Substitutions in a minibinder against ComFB

The target is competence protein ComFB from Bacillaceae.

Target sequence: MVTNAMERIINDLLDEYKNRLSLTCTCNECLDDILALTLNGIKPRYVTNPDKVMYVKAEYFDKQQMTSLLVRLAECAKFVSDHPTCKTQTKEHDPYSLPNLS

Starting binder sequence: NPRLAKIVYTIKILIRVIGAFLREAKKLSREDIKEYLRNAVLIFRNKGEDVYITFSGAFSQLISEAKDPKEKKLLKLMREIWLEVMRDINQ

Structure prediction before any mutation:
Amino acid sequence: MVTNAMERIINDLLDEYKNRLSLTCTCNECLDDILALTLNGIKPRYVTNPDKVMYVKAEYFDKQQMTSLLVRLAECAKFVSDHPTCKTQTKEHDPYSLPNLS
Amino acid sequence: NPRLAKIVYTIKILIRVIGAFLREAKKLSREDIKEYLRNAVLIFRNKGEDVYITFSGAFSQLISEAKDPKEKKLLKLMREIWLEVMRDINQ
Repeated sequence: MVTNAMERIINDLLDEYKNRLSLTCTCNECLDDILALTLNGIKPRYVTNPDKVMYVKAEYFDKQQMTSLLVRLAECAKFVSDHPTCKTQTKEHDPYSLPNLS
Repeated sequence: NPRLAKIVYTIKILIRVIGAFLREAKKLSREDIKEYLRNAVLIFRNKGEDVYITFSGAFSQLISEAKDPKEKKLLKLMREIWLEVMRDINQ
């Protein structure tokens, strides 16, 4: 079965570091948005066997390649945090719309 | 400046993730930290950003915001190493 190894790699990074990314929302919809946006800006790595994903992952022991990946991820996380589309974020009250206290 | 704030925020995320590597690996050397920071600086410089202003702002904000003394100490170490990177690049 042909799979893009980068999907697993990025999803693993997101699961590992989502609480350290300063995200406004960590719901599955927002995480999927970050995943998709990240994947669309990096070179895909197709493999015919899921066991071969580890060989692709080993390339990212190179610090330059890992840093490039992390920069892309950080940029995408910031973009999604600024433009959430999830129902949780878009249906919660805007804090500035709650207090008509004046 | 909203564009500058966006770049600073992105760099803040990146610094936090690099710091998480350091805490989890325990074996990351000063040289490893410097390599990650050098790579990050070069990426943003190649994008046309002022890496001195943006990284300085990101470190300052992270250090000011840190509540855990161990995290704050790590951030200060990373900032010192980043200054070494900046000196190396400007030679």

Every statement about binding here rests on a prediction of the interface, with structures and outcomes alike computed rather than measured.

Trial 1. The starting binder is the first template. What do R16→S and R23→E, both in its helix 1, do together?

Prediction: Computed binding goes up, and this variant becomes the template. Binder R16 gives up a hydrogen bond to target S22, and the serine only grazes target R20. At binder position 23, where arginine has no lasting contact, glutamate forms a salt bridge with R20. Less positive charge near a target arginine plausibly helps, though neither substitution is tested alone.

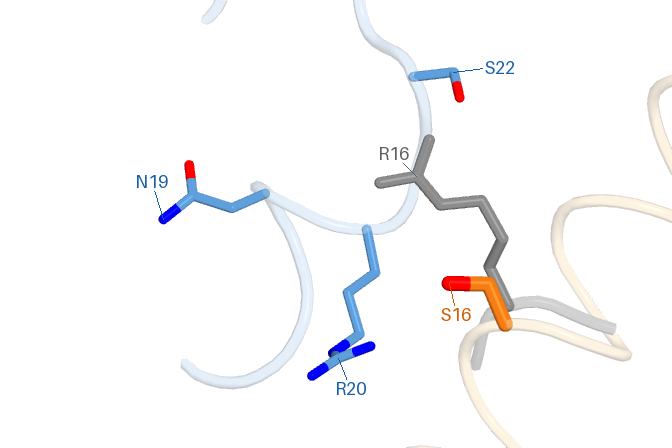
R16→S near target N19, R20 and S22, with the old side chain gray, the new one orange and target residues blue. In every panel, a dashed line is a polar contact in that particular model; the text goes by what most predictions agree on, which may be fewer bonds.

Trial 2. How does the binder fare with I43→M and F44→I in helix 2?

Prediction: It comes out behind, so the template stays. Methionine touches target T67, S68 and V71 just as I43 does, but the smaller residue at 44 no longer reaches V71. Elsewhere, binder T10 picks up V71 and binder Y9 loses target S22. The missing aromatic ring may matter, but its effect cannot be separated from that of the methionine.

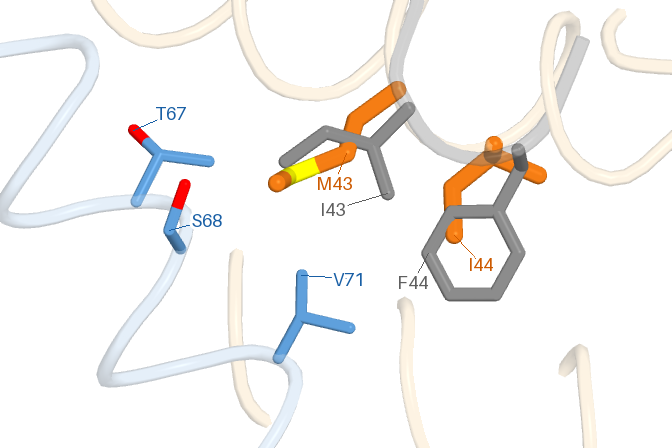
I43→M and F44→I beside target T67, S68 and V71.

Trial 3. What follows from I13→W in helix 1 together with D32→W in helix 2?

Prediction: Computed binding goes down sharply, and both are dropped. In the template, binder I13 rests against target L21 and A74, while binder D32 forms a salt bridge with target K63. The variant cannot be placed reliably on the target, so its contacts are unknown. Crowding by either large ring, or loss of the charge pair, could be responsible.

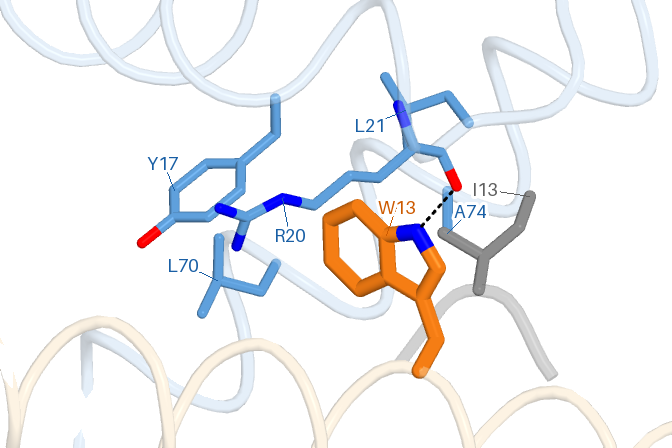
I13→W with target Y17, R20, L21, L70 and A74.

Trial 4. And what about I13→Q on its own?

Prediction: This variant is predicted to bind far worse than the template, which keeps I13. Glutamine still touches target L21 and adds a hydrogen bond to target S22, but it leaves A74. Binder E24 also loses a hydrogen bond to target Y17. A polar amide seems a poor replacement for isoleucine on this nonpolar patch, even when it finds a partner.

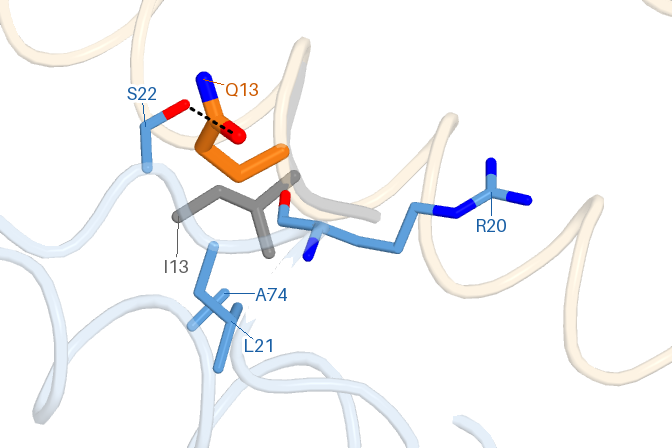
I13→Q among target R20, L21, S22 and A74.

Trial 5. What is the effect of F21→V in helix 1?

Prediction: The valine variant comes out ahead and is the new template. Binder F21 lies against target Y17 and L70, whereas valine makes no consistent contact. The binder shifts, bringing its K12 to target K78, despite their like charges, and its I13 to target E75. Its Y9 leaves target S22 and its T10 leaves target A74. The contacts alone do not explain the gain; perhaps removing the ring lets the helix settle more comfortably.

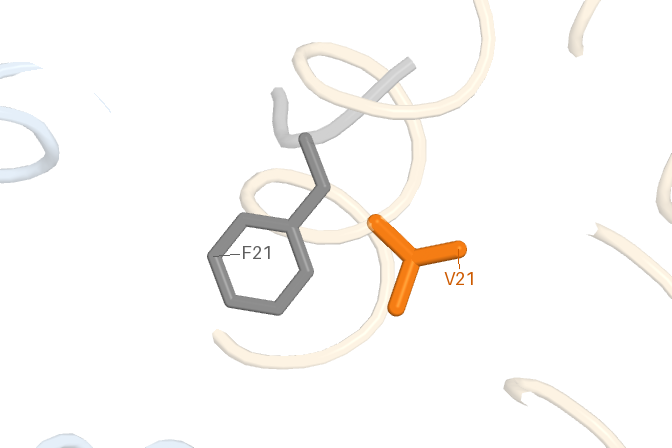
F21→V, with the old binder laid onto the new pose and no target residue near enough to draw.

Trial 6. Does G19→S in helix 1 change anything?

Prediction: Computed binding stays about level, and the template retains glycine. Serine makes fuller contact with target R20, which glycine only brushes. However, binder S16 loses its hydrogen bond to the R20 backbone, and binder E23 no longer lies snugly against that arginine. The gain and the losses may roughly cancel.

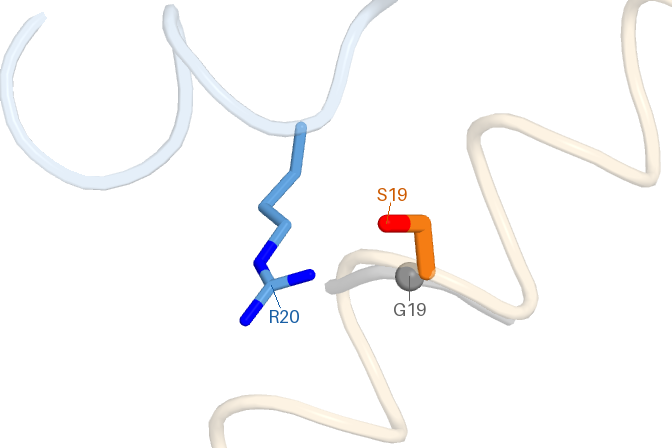
G19→S next to target R20.

Trial 7. How does V17→K in helix 1 compare with the template?

Prediction: It falls far behind and is not kept. Binder V17 touches target V71, while lysine lies against target Y17 in a shifted pose. Binder I13 trades target E75 for L21, binder K12 leaves target K78, and binder K6 and Y9 find new contacts. The likely cost is putting a charge into a largely nonpolar stretch of the interface, where it has less access to water.

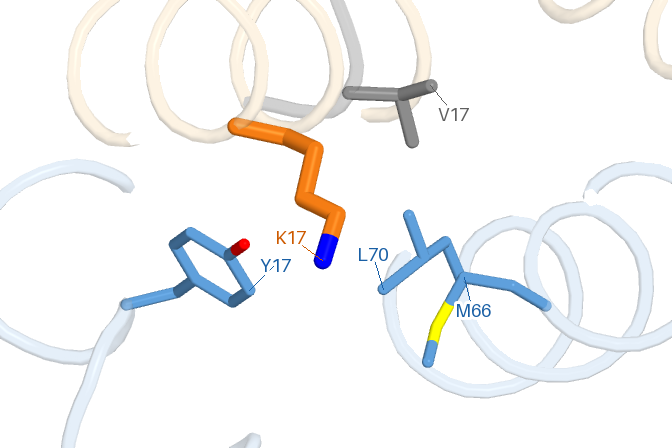
V17→K near target Y17, M66 and L70, with the old binder laid onto the new pose.

Trial 8. What happens with E35→Y in helix 2?

Prediction: The variant is predicted to bind worse, so E35 stays. Glutamate and tyrosine both sit against target K63, and the contacts show no clear cause. One reasonable inference is that a negative charge suits the surroundings of this lysine even without a direct salt bridge.

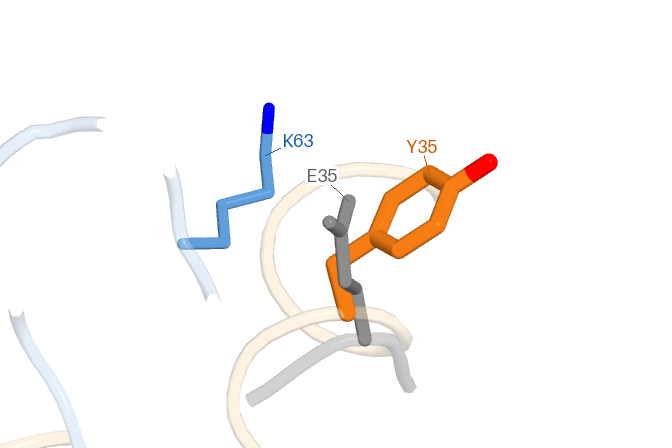
E35→Y beside target K63.

Trial 9. Back in helix 1, what does G19→D do?

Prediction: Computed binding goes down a long way, and the template is unchanged. Like glycine, aspartate only skims target R20, and no salt bridge forms. Binder S16 loses its hydrogen bond to the R20 backbone. Serine at 19 loses that bond too with little net effect, so the difference may be that aspartate brings a charge without any compensating contact.

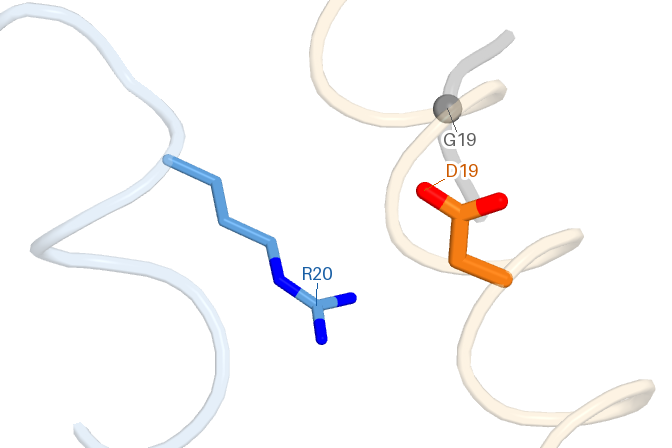
G19→D near target R20, with the old binder overlaid on the new pose.

Trial 10. Where does Y9→H, early in helix 1, leave the design?

Prediction: It ends up about even with the template, which keeps Y9. Both rings lie against target K78, and histidine adds a hydrogen bond to it. As the pose shifts, binder T10 gains target A74 and E75, binder I13 moves from target E75 to L21, and binder K12 leaves K78. The rearrangement appears to exchange one set of contacts for another of similar worth.

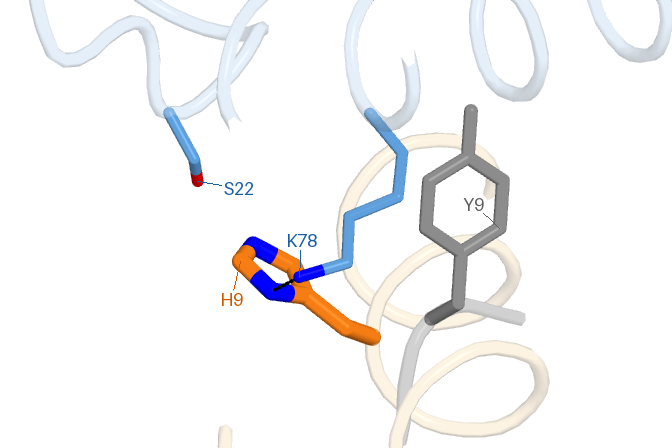
Y9→H with target S22 and K78, the old binder laid onto the new pose.

Trial 11. What comes of pairing N39→S in helix 2 with E71→Q in helix 4?

Prediction: The pair comes out behind, and neither is carried forward. Serine stays against target Q64 and T67 but lacks the hydrogen bond from binder N39 to the backbone of target K63. Neutral glutamine gives up the salt bridge from binder E71 to target R20, and the pose shifts as well. Either lost polar link could account for the decline.

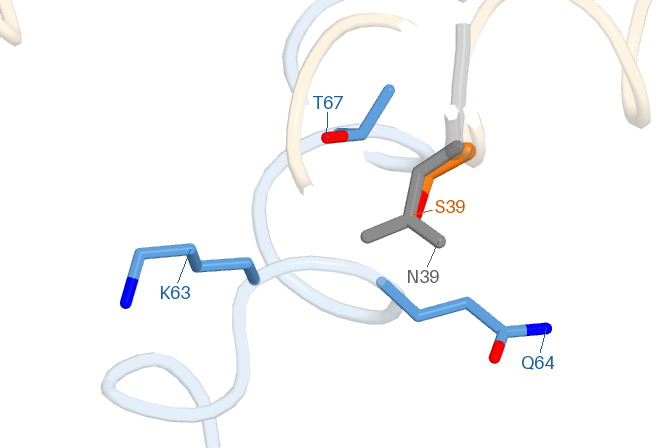
N39→S alongside target K63, Q64 and T67.

Trial 12. How does the design respond to E23→W in helix 1?

Prediction: It is predicted to bind much worse, and E23 remains. The glutamate touches target Y17 and forms a salt bridge with target R20, whereas tryptophan finds no stable partner. The binder moves, restoring the hydrogen bond from its Y9 to target S22 while its K12 leaves target K78. This suggests that charge pairing is worth more at position 23 than a large nonpolar surface.

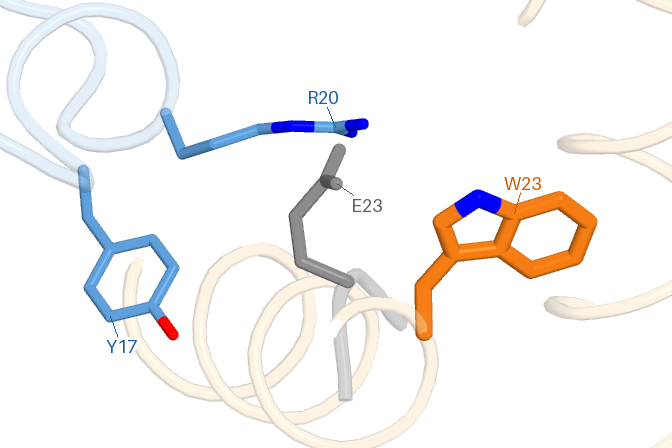
E23→W near target Y17 and R20.

Trial 13. What does E71→Y in helix 4 do by itself?

Prediction: Computed binding goes down, so the template stands. The salt bridge from binder E71 to target R20 disappears, and tyrosine makes no lasting contact in its place. Helix 1 contacts also rearrange as the pose shifts. Both variants that remove this acid fall behind, which fits a role for its charge.

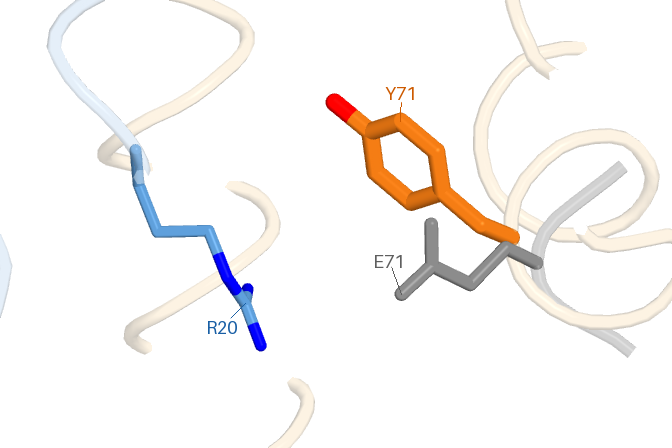
E71→Y with target R20.

Trial 14. What is the result of E35→F in helix 2?

Prediction: The variant lands far behind and is set aside. Phenylalanine contacts target Q64 instead of K63. Binder D32 loses its salt bridge to K63 and binder Y36 loses touch with it too, although binder N39 gains a hydrogen bond to the Q64 backbone. This wider disruption around the lysine may explain why the drop is larger than with tyrosine, which keeps hold of K63.

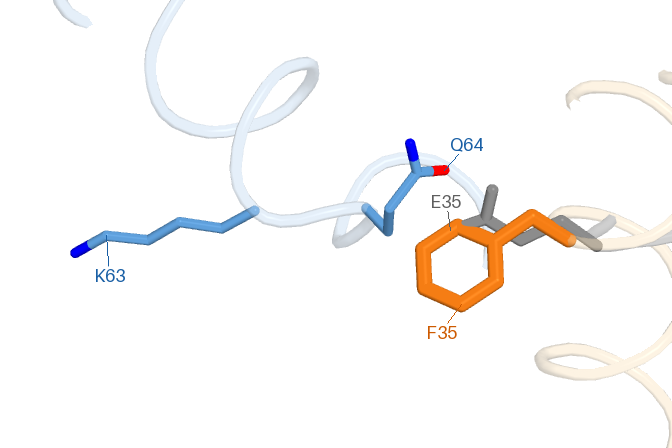
E35→F beside target K63 and Q64.

Trial 15. How does A20→I in helix 1 turn out?

Prediction: It is predicted to bind better, and I20 joins the template. Alanine and isoleucine touch the same target residues, Y17 and L70. With the partners unchanged, the probable explanation is that the larger branched side chain fills the space against them more completely and shields more nonpolar surface from water.

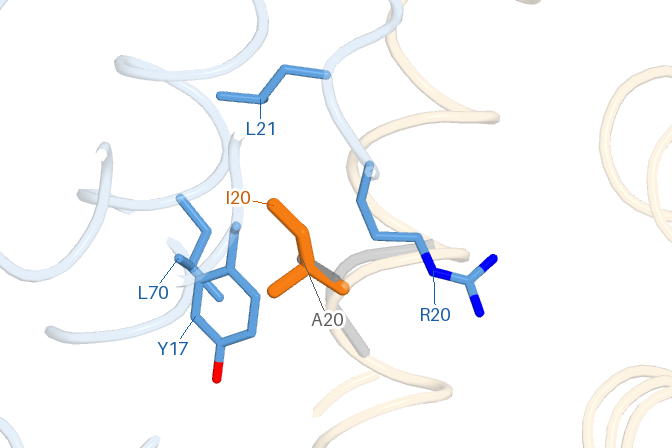
A20→I among target Y17, R20, L21 and L70.

Trial 16. What does I13→M in helix 1 do to this template?

Prediction: Computed binding goes down steeply, and isoleucine is retained. Binder I13 now spans target A74, E75 and K78, while methionine holds only E75. Since methionine is also nonpolar, hydrophobicity alone seems insufficient. Together with the glutamine result, this points to a preference for the compact, branched shape of isoleucine.

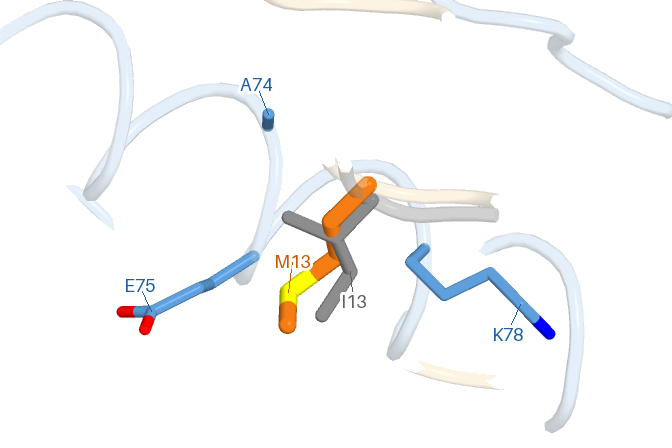
I13→M facing target A74, E75 and K78.

Trial 17. What about Y9→R in the same helix?

Prediction: There is little change in computed binding, and Y9 stays. Arginine lies along target K78 as tyrosine does, while binder E23 loses its contact with target Y17. Tyrosine, histidine and arginine all reach K78 with similar outcomes, so position 9 appears fairly tolerant.

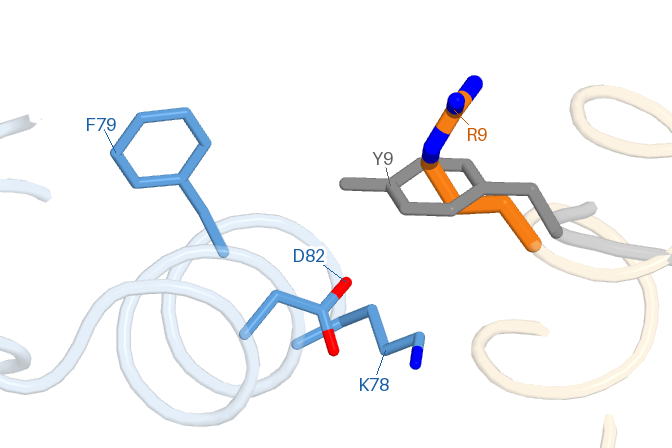
Y9→R near target K78, F79 and D82.

Trial 18. How does E24→M, late in helix 1, compare?

Prediction: It comes out ahead and becomes the template. Binder E24 hydrogen-bonds to target Y17 but sits near the like charge of target E16. Methionine gives up that bond, keeps touching Y17 and extends to target M66 and L70. Binder E35 also gains a salt bridge with target K63. Relief from repulsion and broader nonpolar contact probably both contribute.

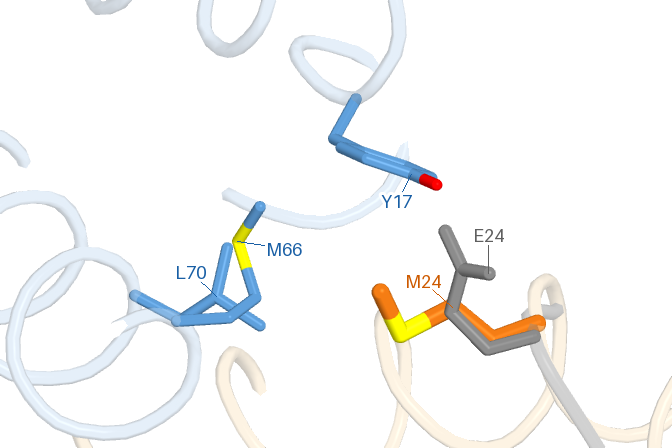
E24→M against target Y17, M66 and L70.

Which design ranks highest overall? It is the one carrying R16→S, A20→I, F21→V, R23→E and E24→M. It is predicted to bind far better than the start, and its interface is modelled with confidence.

Final binder sequence: NPRLAKIVYTIKILISVIGIVLEMAKKLSREDIKEYLRNAVLIFRNKGEDVYITFSGAFSQLISEAKDPKEKKLLKLMREIWLEVMRDINQ

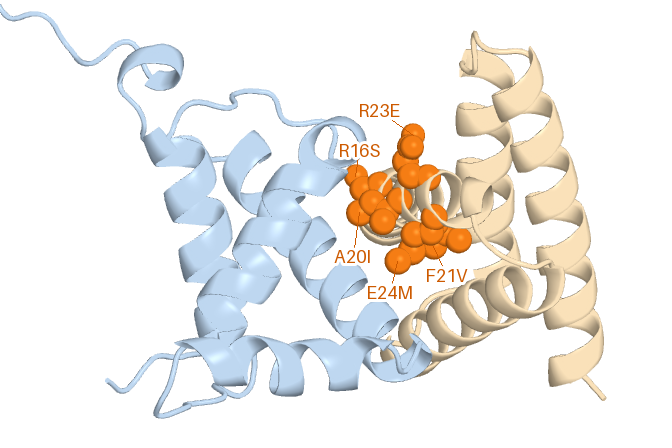
The whole final complex, with the target pale blue, the binder pale orange and side chains that differ from the start as orange spheres.

What does this target want from a binder? The predictions favor a nonpolar face on helix 1 with well-matched side chain sizes. Binder I13 lies against target A74, E75 and K78, binder V17 meets target V71, and binder I20 and M24 cover target Y17 and L70, with M24 also reaching M66. Next to them, valine is preferred to phenylalanine at position 21. On helix 2, binder I43 and F44 extend the nonpolar contact around target V71.

Around that face, the predictions favor acids near the target's basic residues: binder E23 and E71 at target R20, and binder D32 and E35 at target K63. The small polar binder residues S16 and N39 hydrogen-bond to the backbone of R20 and K63, respectively. Binder K47 pairs with target E75, though no trial tests it, and binder position 9 accepts several side chains.

The predictions argue against replacing isoleucine at binder position 13 with a longer or polar side chain, placing lysine at 17 or aspartate at 19, and exchanging the acids at 23, 35 or 71 for aromatic rings. Acids are favored only where the local chemistry suits them: at position 24, close to target E16 and a nonpolar patch, methionine gives better computed binding.